Researcher: The target is a phage gp6-like head-tail connector protein from Sphingomonadaceae.

Target sequence: MPEPITLAEAKAHCRVLDDSEDSLFPGWIAAAREVVENFTGHILAPREVTQTFDDFGRVELRAWPIAADAVFVVSYTDPAGVDHVVGDARLISGVRPARLRPAFGAAWPMPLYSPGAVSVTVTAGYATPADVPQSLKQAMLLLIGHYFANRDAVITGTISGELPLGVEALCRPYRMVWIA

Starting nanobody, numbered sequentially: QVQLQESGGGLVQAGGSLRLSCAASGHISSIYIMGWFRQAPGKEREFVGAILRLGGFTSYADSVKDRFTISRDNAKNTVYLEMNNLKPEDTAVYYCAAGRPPDGPWYDSDNYDYWGQGTQVTVSS

Co-folded model of the target and the binder:
């Protein structure tokens, strides 16, 4: 899956004109994406995300964004232990959190009374790099610049430390805390 | 407009192993589930197991549970059936099936829209 920031974009931001550091940038791009994803709860490179539920009572998806035409699958185990697919569930994705409803005029089927009896997998995230909000791409670039500027002395993996100045501000409008 | 091609069948001694492959081509975006059915001479076609296109969830017939494993390679649009500890009663023509499942159980062959031509598996004692 393509990253929101290309190698060329990252190098241009860091004012790197040659190929001498090309082996380092992919790791920095991925790390920056993960930081922004963790801070905002947005998926910036599209991927399959699976979430399980004990029943159909509240099928609210943690993944975001989810396109109205996103590909998804709903499965459950019935009380006899037989696996089923729900072929006509409706995805409601215009407002976070995305959620599932049964087909018009239908009810959800009865799952086995057991933890994780219902499973939903959805393709989530911005479909292309062009769809990613520019402020989030800028936040990634600031992080990449930080990694580049500190490449000789920085111990990577310190996410609990302060974000570089401006990253939090660029991400804040997109941040939403999921309440279980 | 989906075509399925099985491969990997053959003759094997009891206790042995085989790996079947099923490659899908055509309008594969319409595929939601892929699975394996088998038919022994004089018997009805029976469910072996299936895997969802998304999430990699599997379900198996009780008779093959713990001996057979289904996996997928989405880059190649291929599903595999790894058969271990084969028994003479596993002798059958194995069919790959795929479809857009209706609301219903995975074992129902009517839920599969596309079928391969089958590959023979023979397990000798």
């Amino acid at each position: 899956m393509p990253e929101p920031i290309t190698l060329a974009e990252a190098k241009a931001h860091c004012r790197v004109l040659d190929d001498s550091e090309d082996s380092l940038f992919p790791g920095w791009i991925a790390a920056a994406r993960e930081v922004v994803e963790n801070f905002t709860g947005h998926i910036l490179a599209p991927r399959e995300v699976t979430q399980t539920f004990d029943d159909f009572g509240r099928v609210e998806l943690r993944a975001w964004p989810i396109a109205a035409d996103a590909v998804f699958v709903v499965s459950y185990t019935d009380p006899a232990g037989v696996d089923h697919v729900v072929g006509d569930a409706r995805l409601i994705s215009g407002v976070r959190p995305a959620r599932l409803r049964p087909a018009f005029g239908a009810a959800w089927p009865m799952p086995l009374y057991s933890p994780g009896a219902v499973s939903v997998t959805v393709t989530a995230g911005y479909a292309t790099p062009a769809d990613v909000p520019q402020s989030l791409k800028q936040a990634m670039l600031l992080l990449i610049g930080h990694y580049f500027a500190n490449r000789d002395a920085v111990i990577t993996g310190t996410i609990s430390g302060e974000l570089p100045l401006g990253v939090e501000a660029l991400c804040r409008p997109y941040r939403m805390v999921w309440i279980a | 407009q989906v075509q399925l091609q099985e491969s990997g069948g053959g003759l094997v001694q009891a206790g042995g192993s085989l790996r079947l492959s099923c490659a899908a081509s055509g309008h594969i975006s319409s595929i939601y589930i892929m699975g394996w059915f088998r038919q022994a001479p004089g018997k009805e076609r029976e469910f072996v197991g299936a895997i969802l296109r998304l999430g990699g969830f599997t379900s198996y017939a009780d008779s093959v549970k713990d001996r057979f494993t289904i996996s997928r390679d989405n880059a190649k649009n291929t599903v595999y059936l790894e058969m271990n500890n084969l028994k003479p009663e596993d002798t059958a023509v194995y069919y790959c099936a795929a479809g857009r499942p209706p609301d219903g159980p995975w074992y129902d062959s009517d839920n599969y829209d596309y079928w391969g031509q089958g590959t023979q598996v023979t397990v000798s004692s």

Modeller: All structures and binding outcomes here are computed rather than measured.

Researcher: Does the Ile31Tyr mutant bind more tightly than the starting nanobody?

Modeller: Yes, it is predicted to, and it becomes the incumbent. Neither side chain at this CDR1 position makes steady contact with the target, and neighbouring Tyr32 stops resting on target Val73. The contacts don't explain the gain.

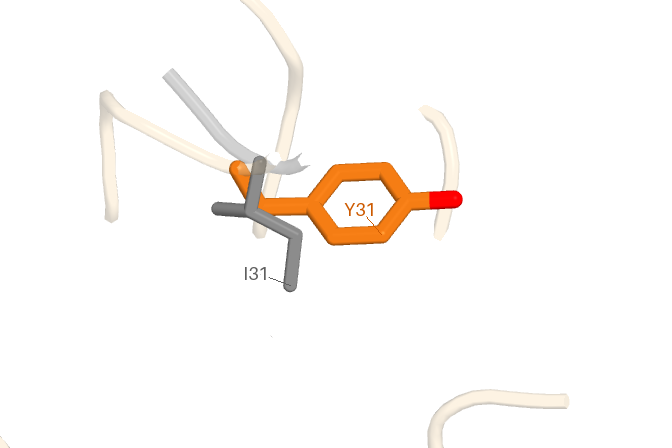
Ile31Tyr, with no target residue near enough to draw; close-ups show old side chains in gray, new ones in orange and target residues in blue. The close-ups each come from a single predicted structure, whose polar contacts are dashed; only those that persist from model to model count as bonds in the text.

Researcher: Can I order Gly55Val without worrying about losing binding?

Modeller: No, predicted binding drops sharply. In CDR2, Gly55 hydrogen-bonds through its backbone to target Glu48, whereas the mutant has no reliable placement on the target. A branched side chain may crowd that close approach.

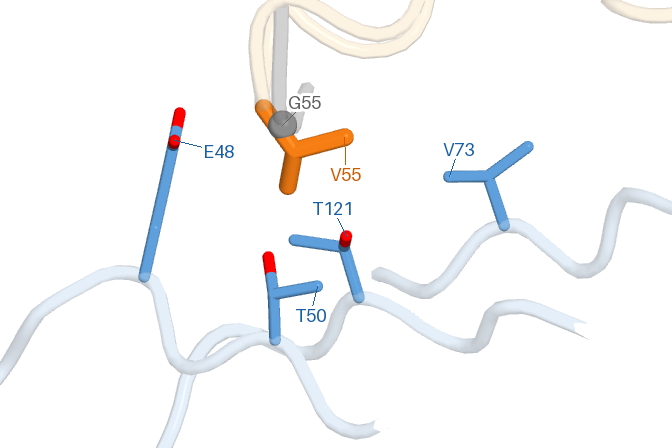
Gly55Val laid onto the earlier pose, with target Glu48, Thr50, Val73 and Thr121.

Researcher: In which direction does Gly55Pro push binding?

Modeller: Steeply downward in the prediction, again without a convincing complex. Proline has no backbone NH to offer target Glu48, but valine keeps one and fares badly too. The shared problem is probably bulk, or the loss of glycine's backbone freedom.

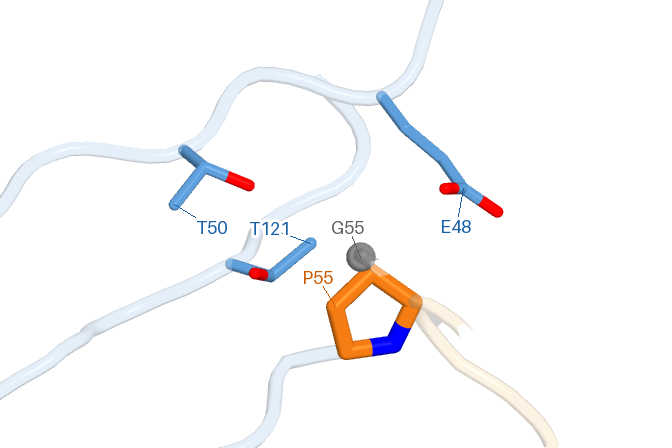
Gly55Pro, with target Glu48, Thr50 and Thr121.

Researcher: Does Ser59Tyr bind more tightly than the incumbent?

Modeller: No, far less tightly by prediction. CDR2's Ser59 sits against target Asp83 and hydrogen-bonds to it, while the mutant finds no dependable pose. Tyrosine also has a hydroxyl, but its ring probably carries it too far out for this spot.

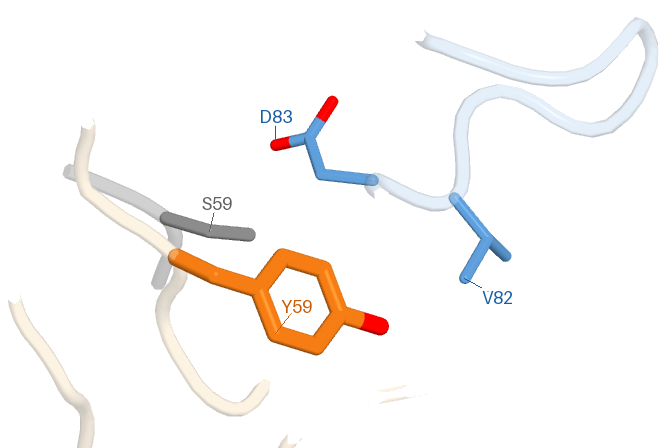
Ser59Tyr, with target Val82 and Asp83.

Researcher: Can I order Pro102Phe without risking binding?

Modeller: Yes, binding is expected to improve, and the swap joins Tyr31 in the incumbent. In CDR3, Pro102 only grazes target Val85, Val86 and Gly87. Phe102 packs against Val85 and forms a backbone-to-backbone hydrogen bond with Gly87. Binder Pro101 also settles against Gly87, and Tyr32 regains target Val73. The swap supplies both a hydrophobic ring and a backbone NH, and either could help.

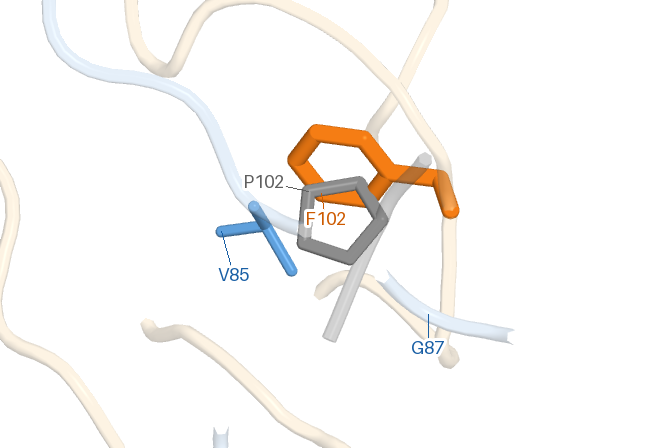
Pro102Phe, with target Val85 and Gly87.

Researcher: Which way does Gly104Leu move binding?

Modeller: Far downward, as modelled. CDR3's Gly104 pairs its backbone with that of Val85, on a target strand, and with leucine no binding pose is trustworthy. Such pairing brings the chains close, which may leave no room for a side chain.

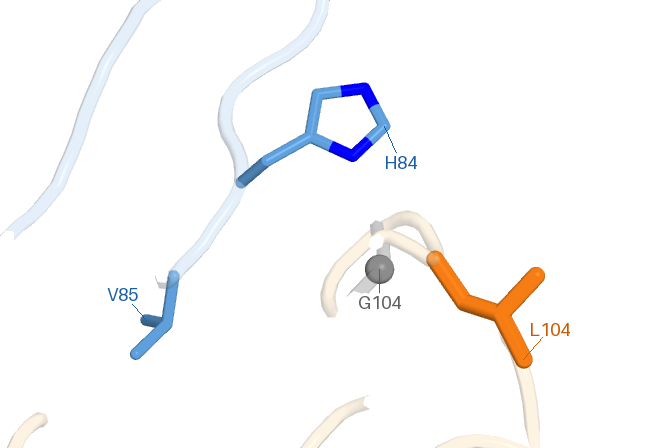
Gly104Leu, with target His84 and Val85.

Researcher: Is Leu54Phe a tighter binder than the incumbent?

Modeller: No, it is predicted to be much weaker. CDR2's Leu54 nestles among target Glu48, Val71, Phe72, Val73, Thr121 and Val122. Phenylalanine loses Phe72 and Val122, and binder Pro101 comes away from target Gly87. This largely hydrophobic patch seems to fit leucine better than a broad, flat ring.

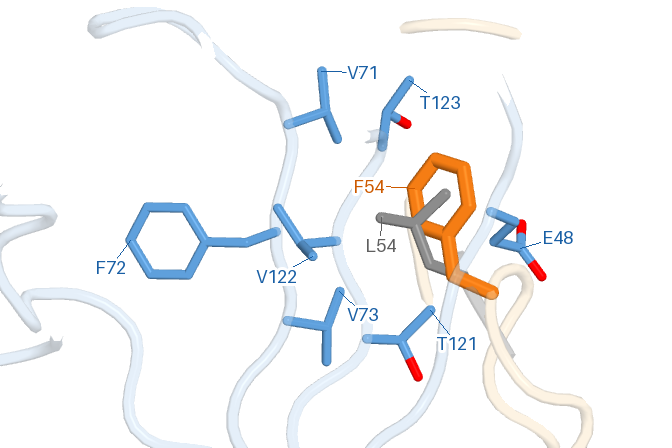
Leu54Phe, with target Glu48, Val71, Phe72, Val73, Thr121, Val122 and Thr123.

Researcher: Can I order Asp103Phe and keep binding?

Modeller: No, expect a large loss, with no credible complex predicted. CDR3's Asp103 lies near the like charge of target Asp88, but it also hydrogen-bonds to the backbone of target Gly87. Losing that bond, or adding bulk, apparently outweighs any relief from repulsion.

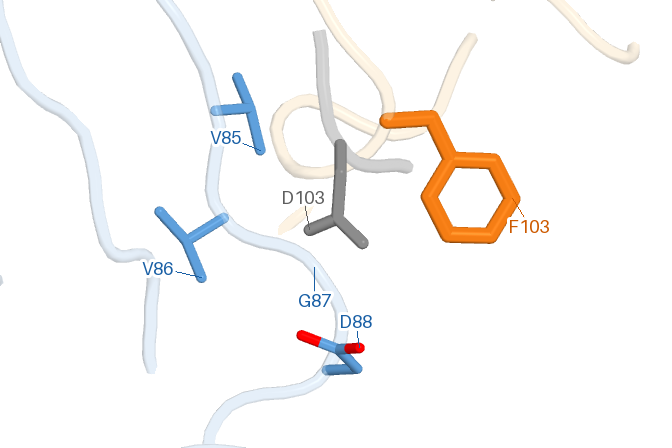
Asp103Phe laid onto the earlier pose, with target Val85, Val86, Gly87 and Asp88.

Researcher: Where does Gly55Ile send binding?

Modeller: Sharply downward in the model. Glycine's backbone bond to target Glu48 again gives way to an uncertain pose. Together with valine and proline, this suggests the position needs glycine's small size or flexibility.

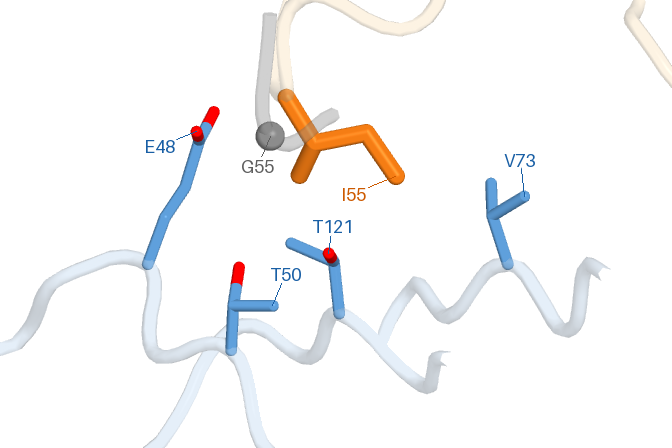
Gly55Ile, with target Glu48, Thr50, Val73 and Thr121.

Researcher: Does Ile33Val bind more tightly than the incumbent?

Modeller: No, the prediction is far weaker, and the mutant cannot be placed with confidence. Ile33, in CDR1, only brushes target Val85, so the contacts don't account for so large an effect from one methyl group.

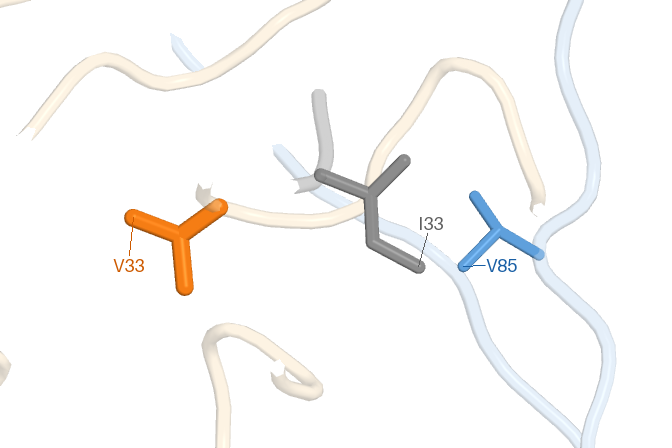
Ile33Val, with target Val85.

Researcher: Is Pro105Gln safe to order, as far as binding goes?

Modeller: No, computed binding falls steeply. CDR3's Pro105 leans on target His84, and the mutant has no well-defined pose. Proline's rigid ring may hold the loop in shape for the backbone bonds on either side, which flexible glutamine would do less well.

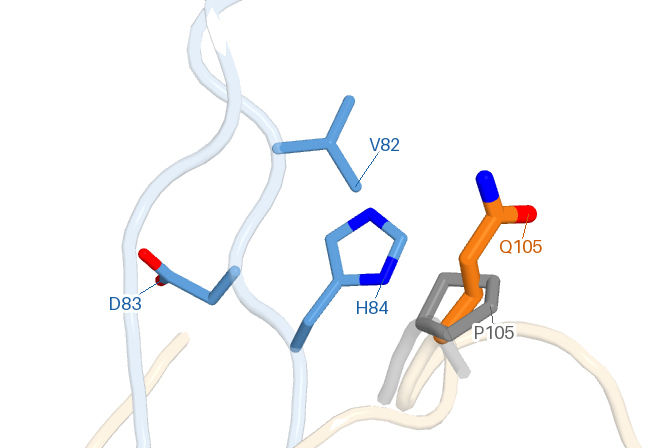
Pro105Gln laid onto the earlier pose, with target Val82, Asp83 and His84.

Researcher: In which direction does Leu52Gly push binding?

Modeller: Downward, by prediction. CDR2's Leu52 packs against target Val73. With glycine, the nanobody adopts a different pose, where residue 52 merely skims target Glu48. The hydrophobic side chain probably helps fix the binder's orientation.

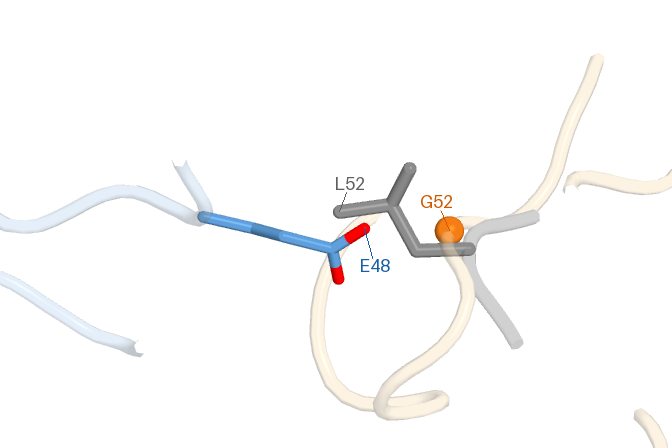
Leu52Gly, with the old binder laid onto the new pose and target Glu48 drawn.

Researcher: Does Tyr32Asp hold the target more tightly than the incumbent does?

Modeller: No, much less tightly in the model. CDR1's Tyr32 spans target Val73, Val85 and Gly87 and hydrogen-bonds to the backbone of target Phe72. Aspartate keeps only Val73, and binder Pro101 loses target Gly87. A short, charged side chain seems ill suited to bridging those valines.

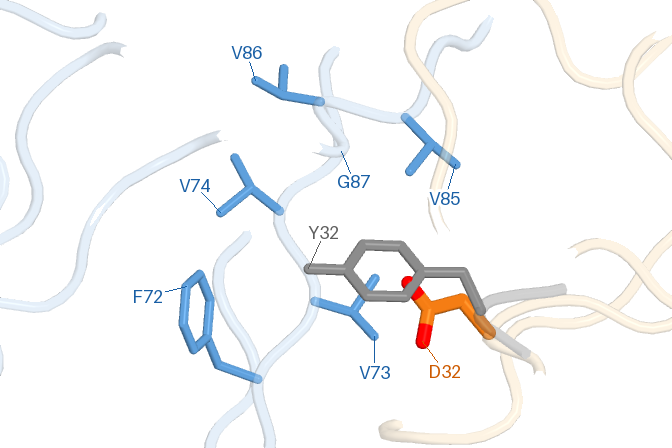
Tyr32Asp, with target Phe72, Val73, Val74, Val85, Val86 and Gly87.

Researcher: Can I order Trp106Ile without worrying about losing binding?

Modeller: Yes, predicted binding improves, and the incumbent takes this swap too. In CDR3, Ile106 keeps tryptophan's backbone pairing with target Asp83 and its packing against Asp83, His84 and Val85, though a hydrogen bond to the His84 backbone goes. Binder Phe57 moves from target Thr50 and Ser119 to Ser75, and binder Asp103 gains a hydrogen bond to the backbone of target Asp88. The smaller side chain may let the loops seat better.

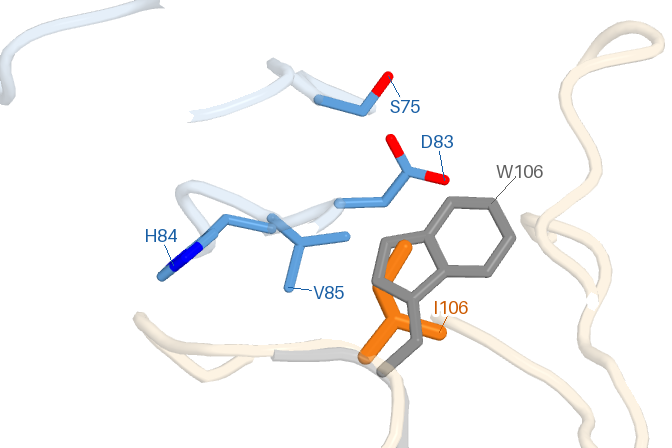
Trp106Ile, with target Ser75, Asp83, His84 and Val85.

Researcher: On this incumbent, which way does Ile33Val push binding?

Modeller: Nowhere; predicted binding stays about level, so Ile33 remains. Neither residue touches the target steadily here. The same swap was very costly alongside Trp106, so its effect may depend on the background, or that earlier prediction may be fragile.

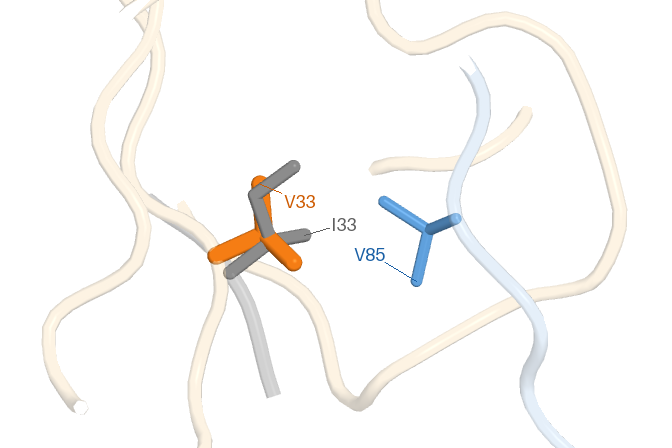
Ile33Val, with target Val85.

Researcher: Which design is best overall?

Modeller: The one carrying Ile31Tyr + Pro102Phe + Trp106Ile. It is predicted to bind far better than the starting nanobody, with a confidently modelled interface.

Final sequence: QVQLQESGGGLVQAGGSLRLSCAASGHISSYYIMGWFRQAPGKEREFVGAILRLGGFTSYADSVKDRFTISRDNAKNTVYLEMNNLKPEDTAVYYCAAGRPFDGPIYDSDNYDYWGQGTQVTVSS

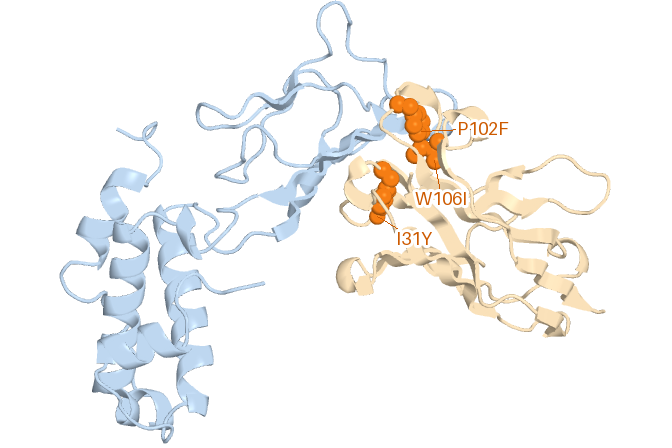
The final complex, with the target pale blue, the binder pale orange and side chains that differ from the start as orange spheres.

Researcher: What does this target want from a binder?

Modeller: The predictions favor a CDR3 whose backbone pairs with the target: binder Phe102 with Gly87, Gly104 with Val85, and Ile106 with Asp83. Along that loop they prefer phenylalanine to proline at 102, polar aspartate at 103, glycine at 104, rigid proline at 105, and isoleucine to tryptophan at 106.

They also favor hydrophobic cover for target Val73 and Val85, from binder Tyr32 and Leu52, with Leu54 fitting the patch around target Phe72 and Val122. The target's acidic residues suit small partners: binder Gly55 at Glu48 and Ser59 at Asp83. Tyrosine is preferred at binder position 31, for no evident reason.

They argue against side chains at binder positions 55 and 104, aromatic rings at 54, 59 and 103, a short acidic residue at 32, and stripping the side chain from 52.